# Design review: a minibinder against an Erythrobacteraceae peptidase

The starting design is an 88-residue minibinder whose three helices all meet the target, a peptidase from Erythrobacteraceae (possibly a single domain of it). All structures and effects described here are predicted, and none rests on measurement.

Target sequence: MKLEVSSSVIDAMLREAAKAAPHEACGVLLGRVDAALAHIVGIKPAANVATTPHIHFEIDSQTLIDCHRDARSGGPAVVGYYHSHPTGPASPSATDRSQAAGDRRVWAIIGEGQVRFWHDTADGFAELSCVIIPG

Starting binder: YRMLKRLVKHLLSDAAELEASGSSEERASRLRQAARLLITYIKNIAYLKSMRAAAQSDPKARAEFEAYKETYLRRNESIREQVSALLA

A model of the two together, with the target as the first chain:
Amino acid sequence: MKLEVSSSVIDAMLREAAKAAPHEACGVLLGRVDAALAHIVGIKPAANVATTPHIHFEIDSQTLIDCHRDARSGGPAVVGYYHSHPTGPASPSATDRSQAAGDRRVWAIIGEGQVRFWHDTADGFAELSCVIIPG
Amino acid sequence: YRMLKRLVKHLLSDAAELEASGSSEERASRLRQAARLLITYIKNIAYLKSMRAAAQSDPKARAEFEAYKETYLRRNESIREQVSALLA
């Protein structure tokens, strides 16, 4: 799968991660998904409702429901999720791997000042390279 | 996966509130149906993860995982679409 990401999305995720520290920021990636291409054009920040939010994330259920309704009403599709690692790298942790659904969503992980993208496959996470689109 | 389990609890709580208030029995029914489908979705994920784990150390288990993983992925894609329609 090819991935395109608007530069404003990168900037927004970095700002959300900084604002949430030392807690993990999290939210929904929004855009368009075709069979061969995903394009992320926005995010929906969410409350992190994990019991231990400095080392885990759980996206608030109402935010997920709202994004789902918006997509059905002509709004942007849910492409995947993002979360931050305030003290770790931009790669899946053991907890991230255990919590992944293997449902082909894209995960954006923010860590060590960078954003990296991961495909949540049935065989585990595979890193995605992306083309950053101005805007 | 904890996020999906939390979503199931949220949907069941919302359905119970609608039923108690009597405001929309049809919506409450849709929310309960979505929750039941998500429970099946979660069970399918757990099964696939178990098969993948076995596949790491046993060639026969690897062949079984490869033979059936697409079936469970398609079932869960169908469930996701049905849940999407029920929550709209």
């Amino acid at each position: 799968m090819k991935l395109e990401v608007s530069s404003s999305v990168i900037d927004a995720m970095l700002r959300e991660a900084a604002k949430a520290a030392p807690h993990e920021a999290c939210g929904v990636l929004l855009g368009r998904v075709d069979a061969a291409l995903a394009h992320i054009v926005g995010i929906k920040p969410a409350a992190n409702v994990a019991t231990t939010p400095h080392i885990h994330f759980e996206i608030d259920s109402q935010t997920l429901i709202d994004c789902h309704r918006d997509a059905r009403s002509g709004g942007p599709a849910v492409v995947g999720y993002y979360h931050s690692h305030p003290t770790g790298p931009a790669s899946p942790s053991a907890t991230d791997r255990s919590q992944a659904a293997g449902d082909r969503r894209v995960w954006a992980i923010i860590g060590e000042g960078q954003v990296r993208f991961w495909h949540d496959t049935a065989d585990g996470f595979a890193e995605l390279s992306c083309v950053i689109i101005p805007g | 996966y904890r996020m999906l389990k939390r979503l199931v609890k949220h949907l069941l709580s919302d359905a119970a509130e609608l039923e108690a208030s009597g405001s929309s029995e049809e919506r409450a029914s849709r929310l309960r149906q979505a929750a039941r489908l998500l429970i099946t979705y979660i069970k399918n994920i757990a099964y696939l993860k178990s098969m993948r784990a076995a596949a790491q150390s046993d060639p026969k288990a690897r062949a079984e995982f490869e033979a059936y993983k697409e079936t469970y992925l398609r079932r869960n894609e169908s469930i996701r679409e049905q849940v999407s329609a029920l929550l709209a």

Helix 1 sets M3 against the target's I59, L64 and Y81, and L7 against its S61 and I65, while R2 and R6 pair with target E58. Helix 2 hydrogen-bonds to the target backbone through K49 and R52. Helix 3 runs along a charged surface formed by target R72, D103, R104, R105 and D123. Each step edits the template, meaning the best design so far.

1. Within the binder, the R80E edit leaves predicted affinity about the same. On helix 3, the arginine forms a salt bridge and a backbone hydrogen bond with target D103, but lies near the like charge of target R105. Glutamate only grazes D103, and binder Y41 loses its hydrogen bond to that residue. Lost attraction and relieved repulsion may cancel. The template stays.

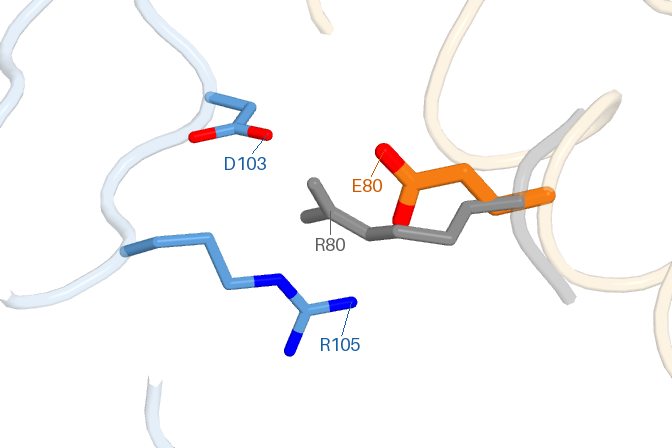
R80E beside target D103 and R105, with the old side chain gray, the new one orange and target residues blue. The close-ups each come from a single predicted structure, whose polar contacts are dashed; the text goes by what most predictions agree on, which may be fewer bonds.

2. Predicted binding strength for the L4F variant is far higher than for the template. The helix 1 leucine only brushes target A101, whereas phenylalanine also reaches target Y81 and D103. The larger ring may fill space better, though such light contacts do not explain the size of the gain. L4F is carried forward.

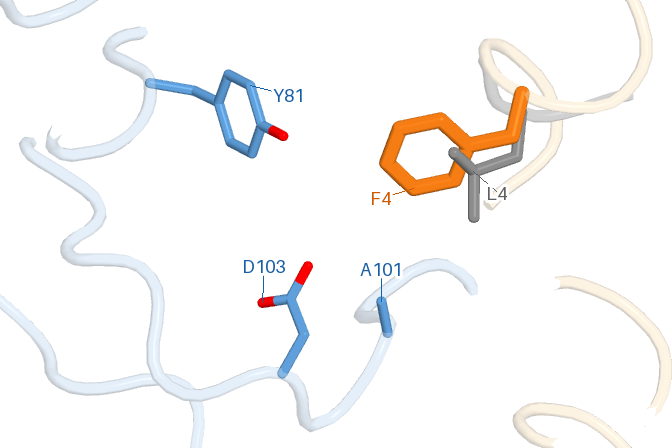
L4F with target Y81, A101 and D103.

3. As a result of R6Y, modelled affinity decreases sharply. The helix 1 arginine lies against target V49, hydrogen-bonds to its backbone and forms a salt bridge with target E58. The variant cannot be placed reliably, so its contacts are unknown, but losing the charge pair is a plausible cause. R6 stays.

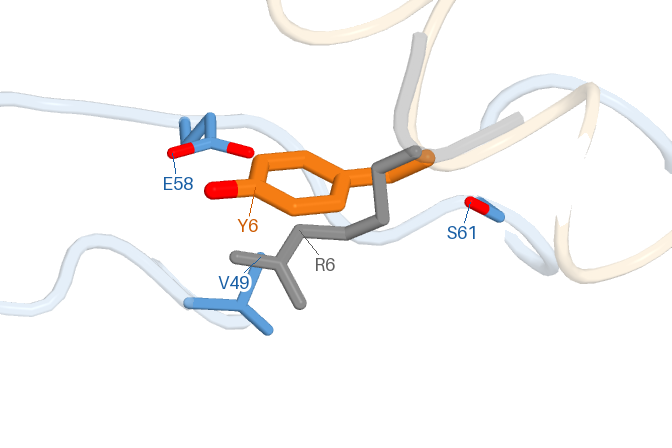
R6Y overlaid on the earlier design's pose, with target V49, E58 and S61.

4. The R2K edit does not appreciably alter the binder's computed affinity. Like arginine, lysine at this helix 1 position rests on target E58 and keeps a backbone hydrogen bond to target Q99. Packing against Q99 is lost, apparently at little cost. The template keeps R2.

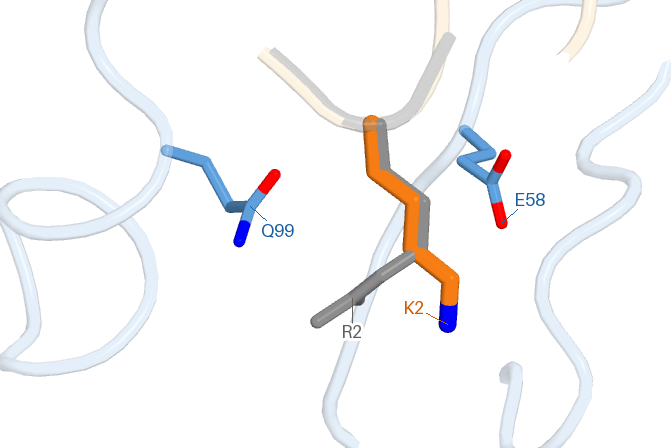
R2K with target E58 and Q99.

5. Binding for the L7G variant is predicted to be far weaker than for the template. Leucine sits against S61 and I65 on a target helix, and the variant has no dependable bound model. Glycine removes that nonpolar surface and may also loosen helix 1. L7 stays.

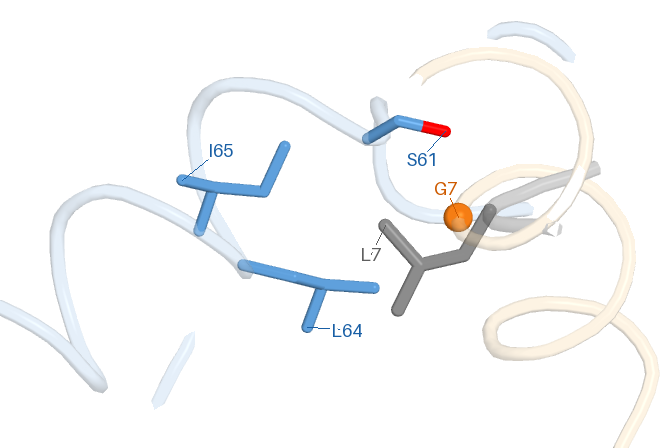
L7G overlaid on the earlier design's pose, with target S61, L64 and I65.

6. With K69I, expected affinity falls steeply. The helix 3 lysine lies against target A122 and forms a salt bridge with target D123. How the variant sits is uncertain, but a short, branched, uncharged side chain probably suits this acidic loop poorly. K69 stays.

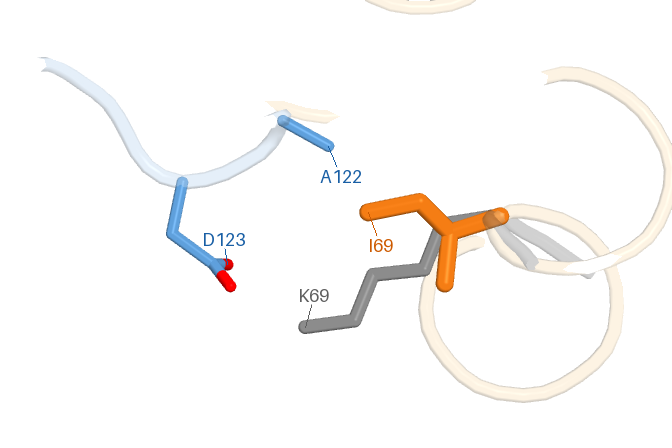
K69I overlaid on the earlier design's pose, with target A122 and D123.

7. Together, L48H and E77D increase the binder's predicted affinity. On helix 2, leucine makes no lasting target contact, while histidine rests on target A122 and hydrogen-bonds to its backbone. On helix 3, aspartate forms a salt bridge with target R104, which the template's glutamate only skims. Among other shifts, binder R62 gains a salt bridge with target D123 and binder E70 loses one with R104. Either edit could account for the gain, and both join the template.

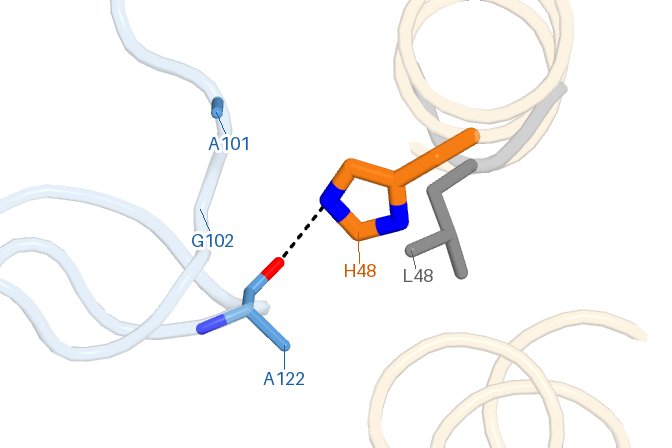
L48H with target A101, G102 and A122.

8. Modelled binding strength for the F4M variant is lower than for the template. Phenylalanine lightly touches target Y81 and A101; methionine instead grazes target L64, and binder L11 loses contact with target I65. With leucine also behind phenylalanine, the site seems to prefer a ring to an aliphatic chain. F4 stays.

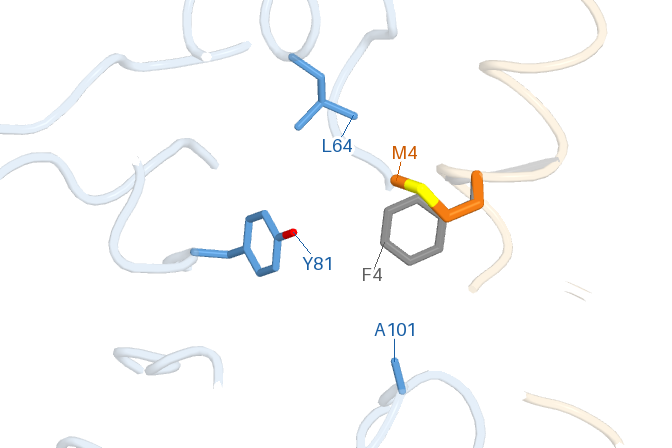
F4M with target L64, Y81 and A101.

9. After Y1H, computed affinity holds. Histidine at the binder's N-terminus still leans on target Q99 but lacks the backbone hydrogen bonding seen with tyrosine. Binder R80 also loses its salt bridge with target D103. Neither loss appears costly, and the template is unchanged.

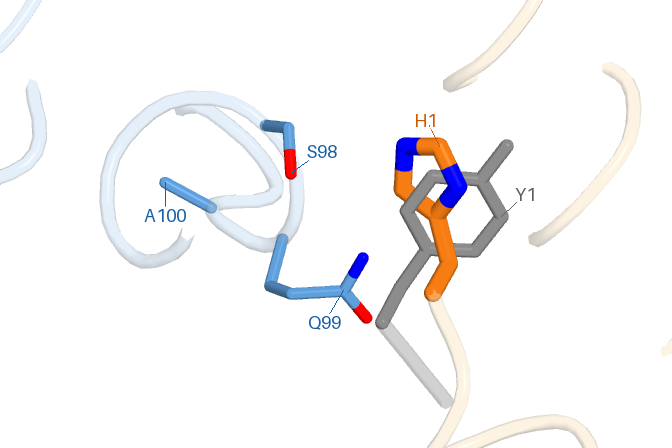
Y1H with target S98, Q99 and A100.

10. Within the binder, A85G makes little difference to predicted affinity. Alanine and glycine alike make only glancing contact with target R72 from near the end of helix 3, so the methyl group probably contributes little. A85 stays.

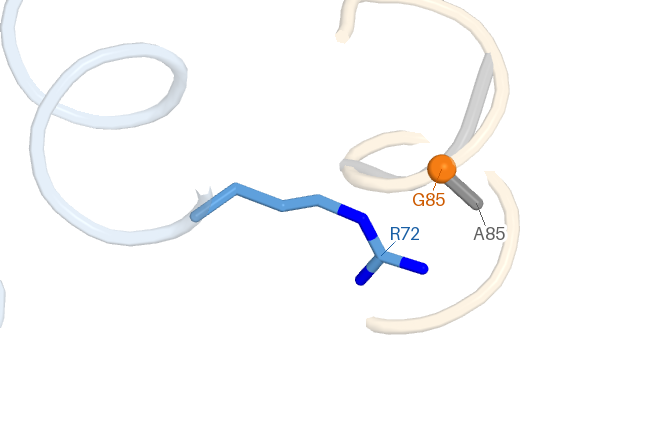
A85G with target R72.

11. Expected binding strength for the K49I variant is about level with the template. The helix 2 lysine hydrogen-bonds to the backbone of target R97, S98 and A100, whereas isoleucine merely brushes the last two. Binder Y41 and R52 also lose hydrogen bonds to the target. The contacts do not explain this tolerance, though exposed hydrogen bonds often add little because water competes for them. K49 stays.

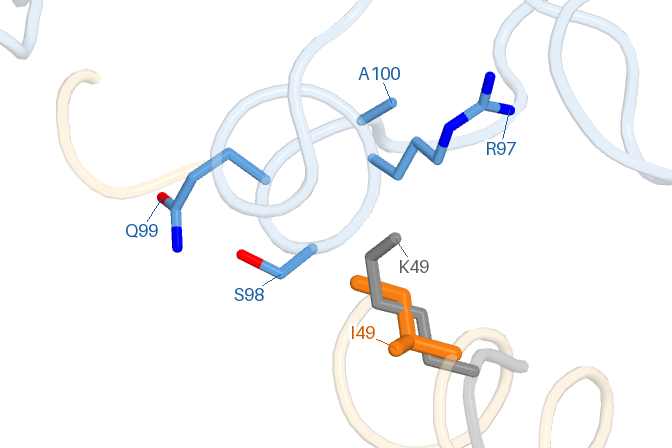
K49I with target R97, S98, Q99 and A100.

12. With F65Y, modelled affinity holds. The helix 3 phenylalanine hardly reaches target A122 and D123, while tyrosine hydrogen-bonds to the A122 backbone and to D123. Binder R62 and R80 lose their salt bridges with target D123 and D103, respectively, which may offset the new bonds. F65 stays.

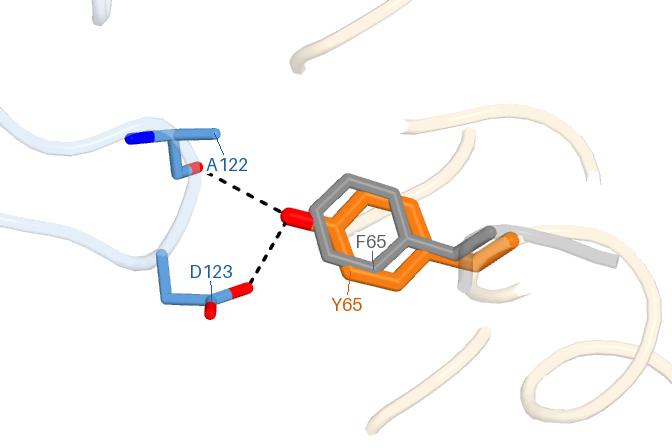
F65Y with target A122 and D123.

13. The paired edits Y1S and R6I greatly decrease the binder's predicted affinity. Serine keeps only a faint contact with target Q99, without the backbone hydrogen bonding. Isoleucine touches target E58 but loses the salt bridge and the hold on target V49, although binder R2 now pairs with E58. Step 3 makes R6 a likely contributor, but the edits are not separated here. Neither is kept.

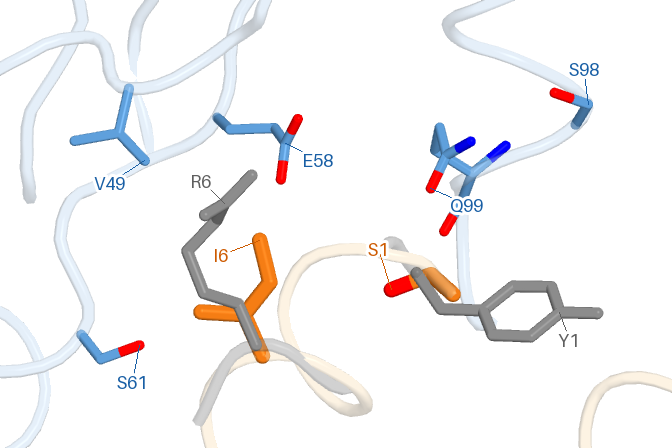
R6I and Y1S with target V49, E58, S61, S98 and Q99.

14. Computed binding strength for R80E, now made on the current template, is higher than without it. Arginine bonds to target D103 but sits near the positive charges of target R104 and R105. Glutamate trades these for a salt bridge with R105, which it does not form in step 1. The intervening edits (L4F, L48H and E77D) may position it differently, so a neutral edit can merit retesting once its surroundings change. R80E is carried forward.

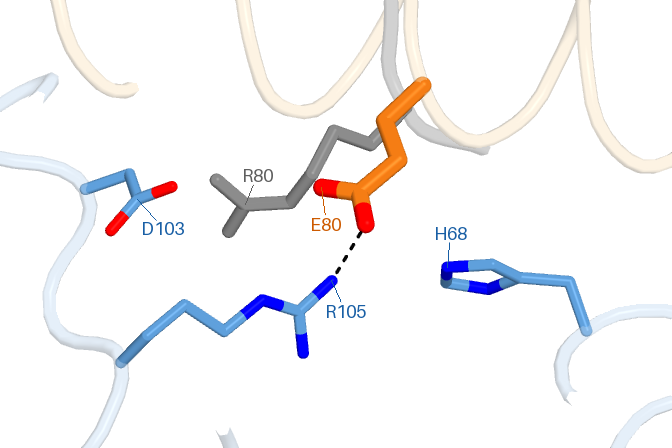
R80E with target H68, D103 and R105.

15. Following R52H, predicted affinity stays about the same. Both helix 2 residues lie against target D123, but histidine hydrogen-bonds to D123 where arginine bonds to the target A122 backbone. Binder K69 loses its salt bridge with D123, so one partner may simply replace another. R52 stays.

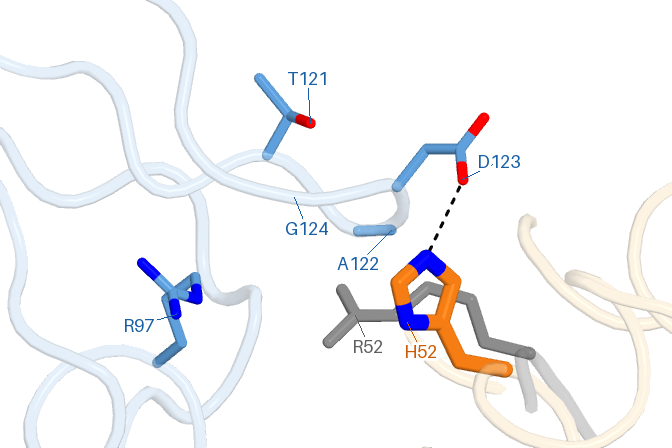
R52H with target R97, T121, A122, D123 and G124.

16. Within the binder, K49R with D77S decreases expected affinity. Arginine keeps lysine's contacts with target S98 but loses the backbone bonds to target R97 and A100, and binder R52 loses its bond to target A122. Serine gives up the salt bridge with target R104. Since position 49 tolerates isoleucine, D77S is the likelier cause, though it is not tested alone. Neither edit is kept.

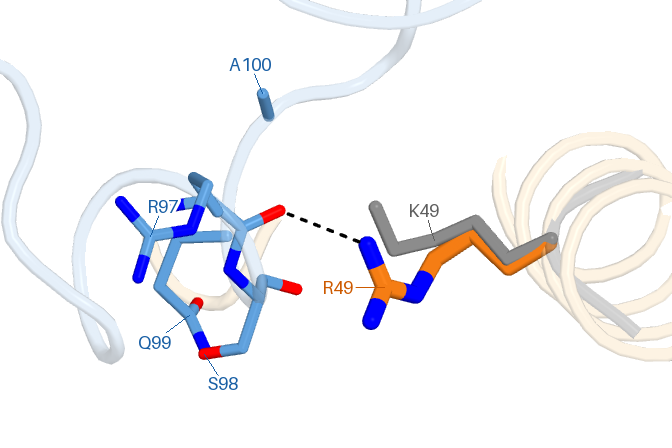
K49R with target R97, S98, Q99 and A100.

17. Predicted binding strength for the variant with F4Y and R52A is lower than for the template. Tyrosine replaces phenylalanine's light contacts with a hydrogen bond to target Y81, while alanine loses arginine's contacts with target A122 and D123. Binder M3 also loses its packing against target I59, and binder K49 against target S98. The added hydroxyl, the shortened side chain or both could be responsible. The template stays.

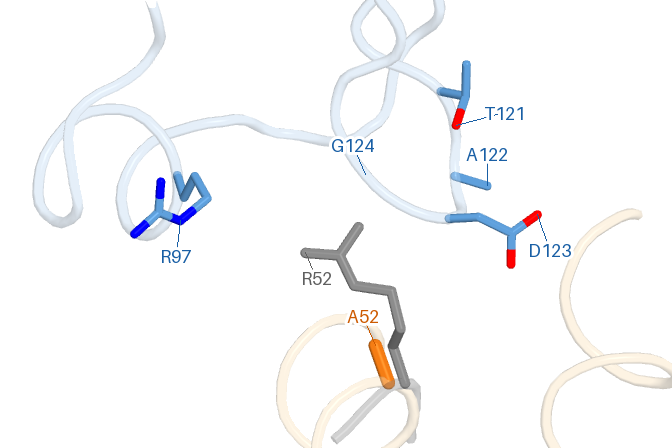
R52A with target R97, T121, A122, D123 and G124.

The best design in the series is that of step 14, carrying L4F, L48H, E77D and R80E. It is predicted to bind far better than the start, and its interface is modelled with confidence.

Final binder: YRMFKRLVKHLLSDAAELEASGSSEERASRLRQAARLLITYIKNIAYHKSMRAAAQSDPKARAEFEAYKETYLRRNDSIEEQVSALLA

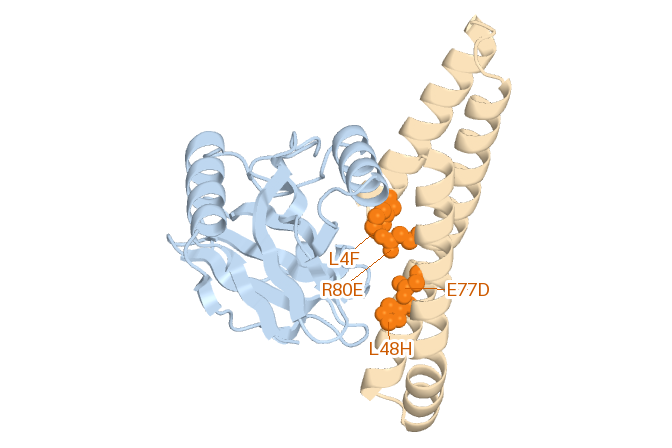
The final complex, with the target pale blue, the binder pale orange and side chains that differ from the start as orange spheres.

On helix 1, the predictions favor arginine at position 6, facing target V49 and E58, and leucine at 7, against target S61 and I65. At position 4 they prefer phenylalanine to leucine or methionine. Binder M3 occupies the target's I59, L64 and Y81 patch, though no edit tests it.

Elsewhere they favor matched charges: lysine at binder position 69 for target D123, and acidic residues at 77 and 80 for target R104 and R105. Histidine at 48 supplies a hydrogen bond to target A122, although the support for both H48 and D77 comes from paired edits. Binder positions 1, 2, 49, 52, 65 and 85 each tolerate the one substitution tried alone.

The predictions argue against replacing binder R6 or K69 with uncharged residues, stripping the side chain from position 7, or assuming that an extra hydrogen bond brings tighter binding.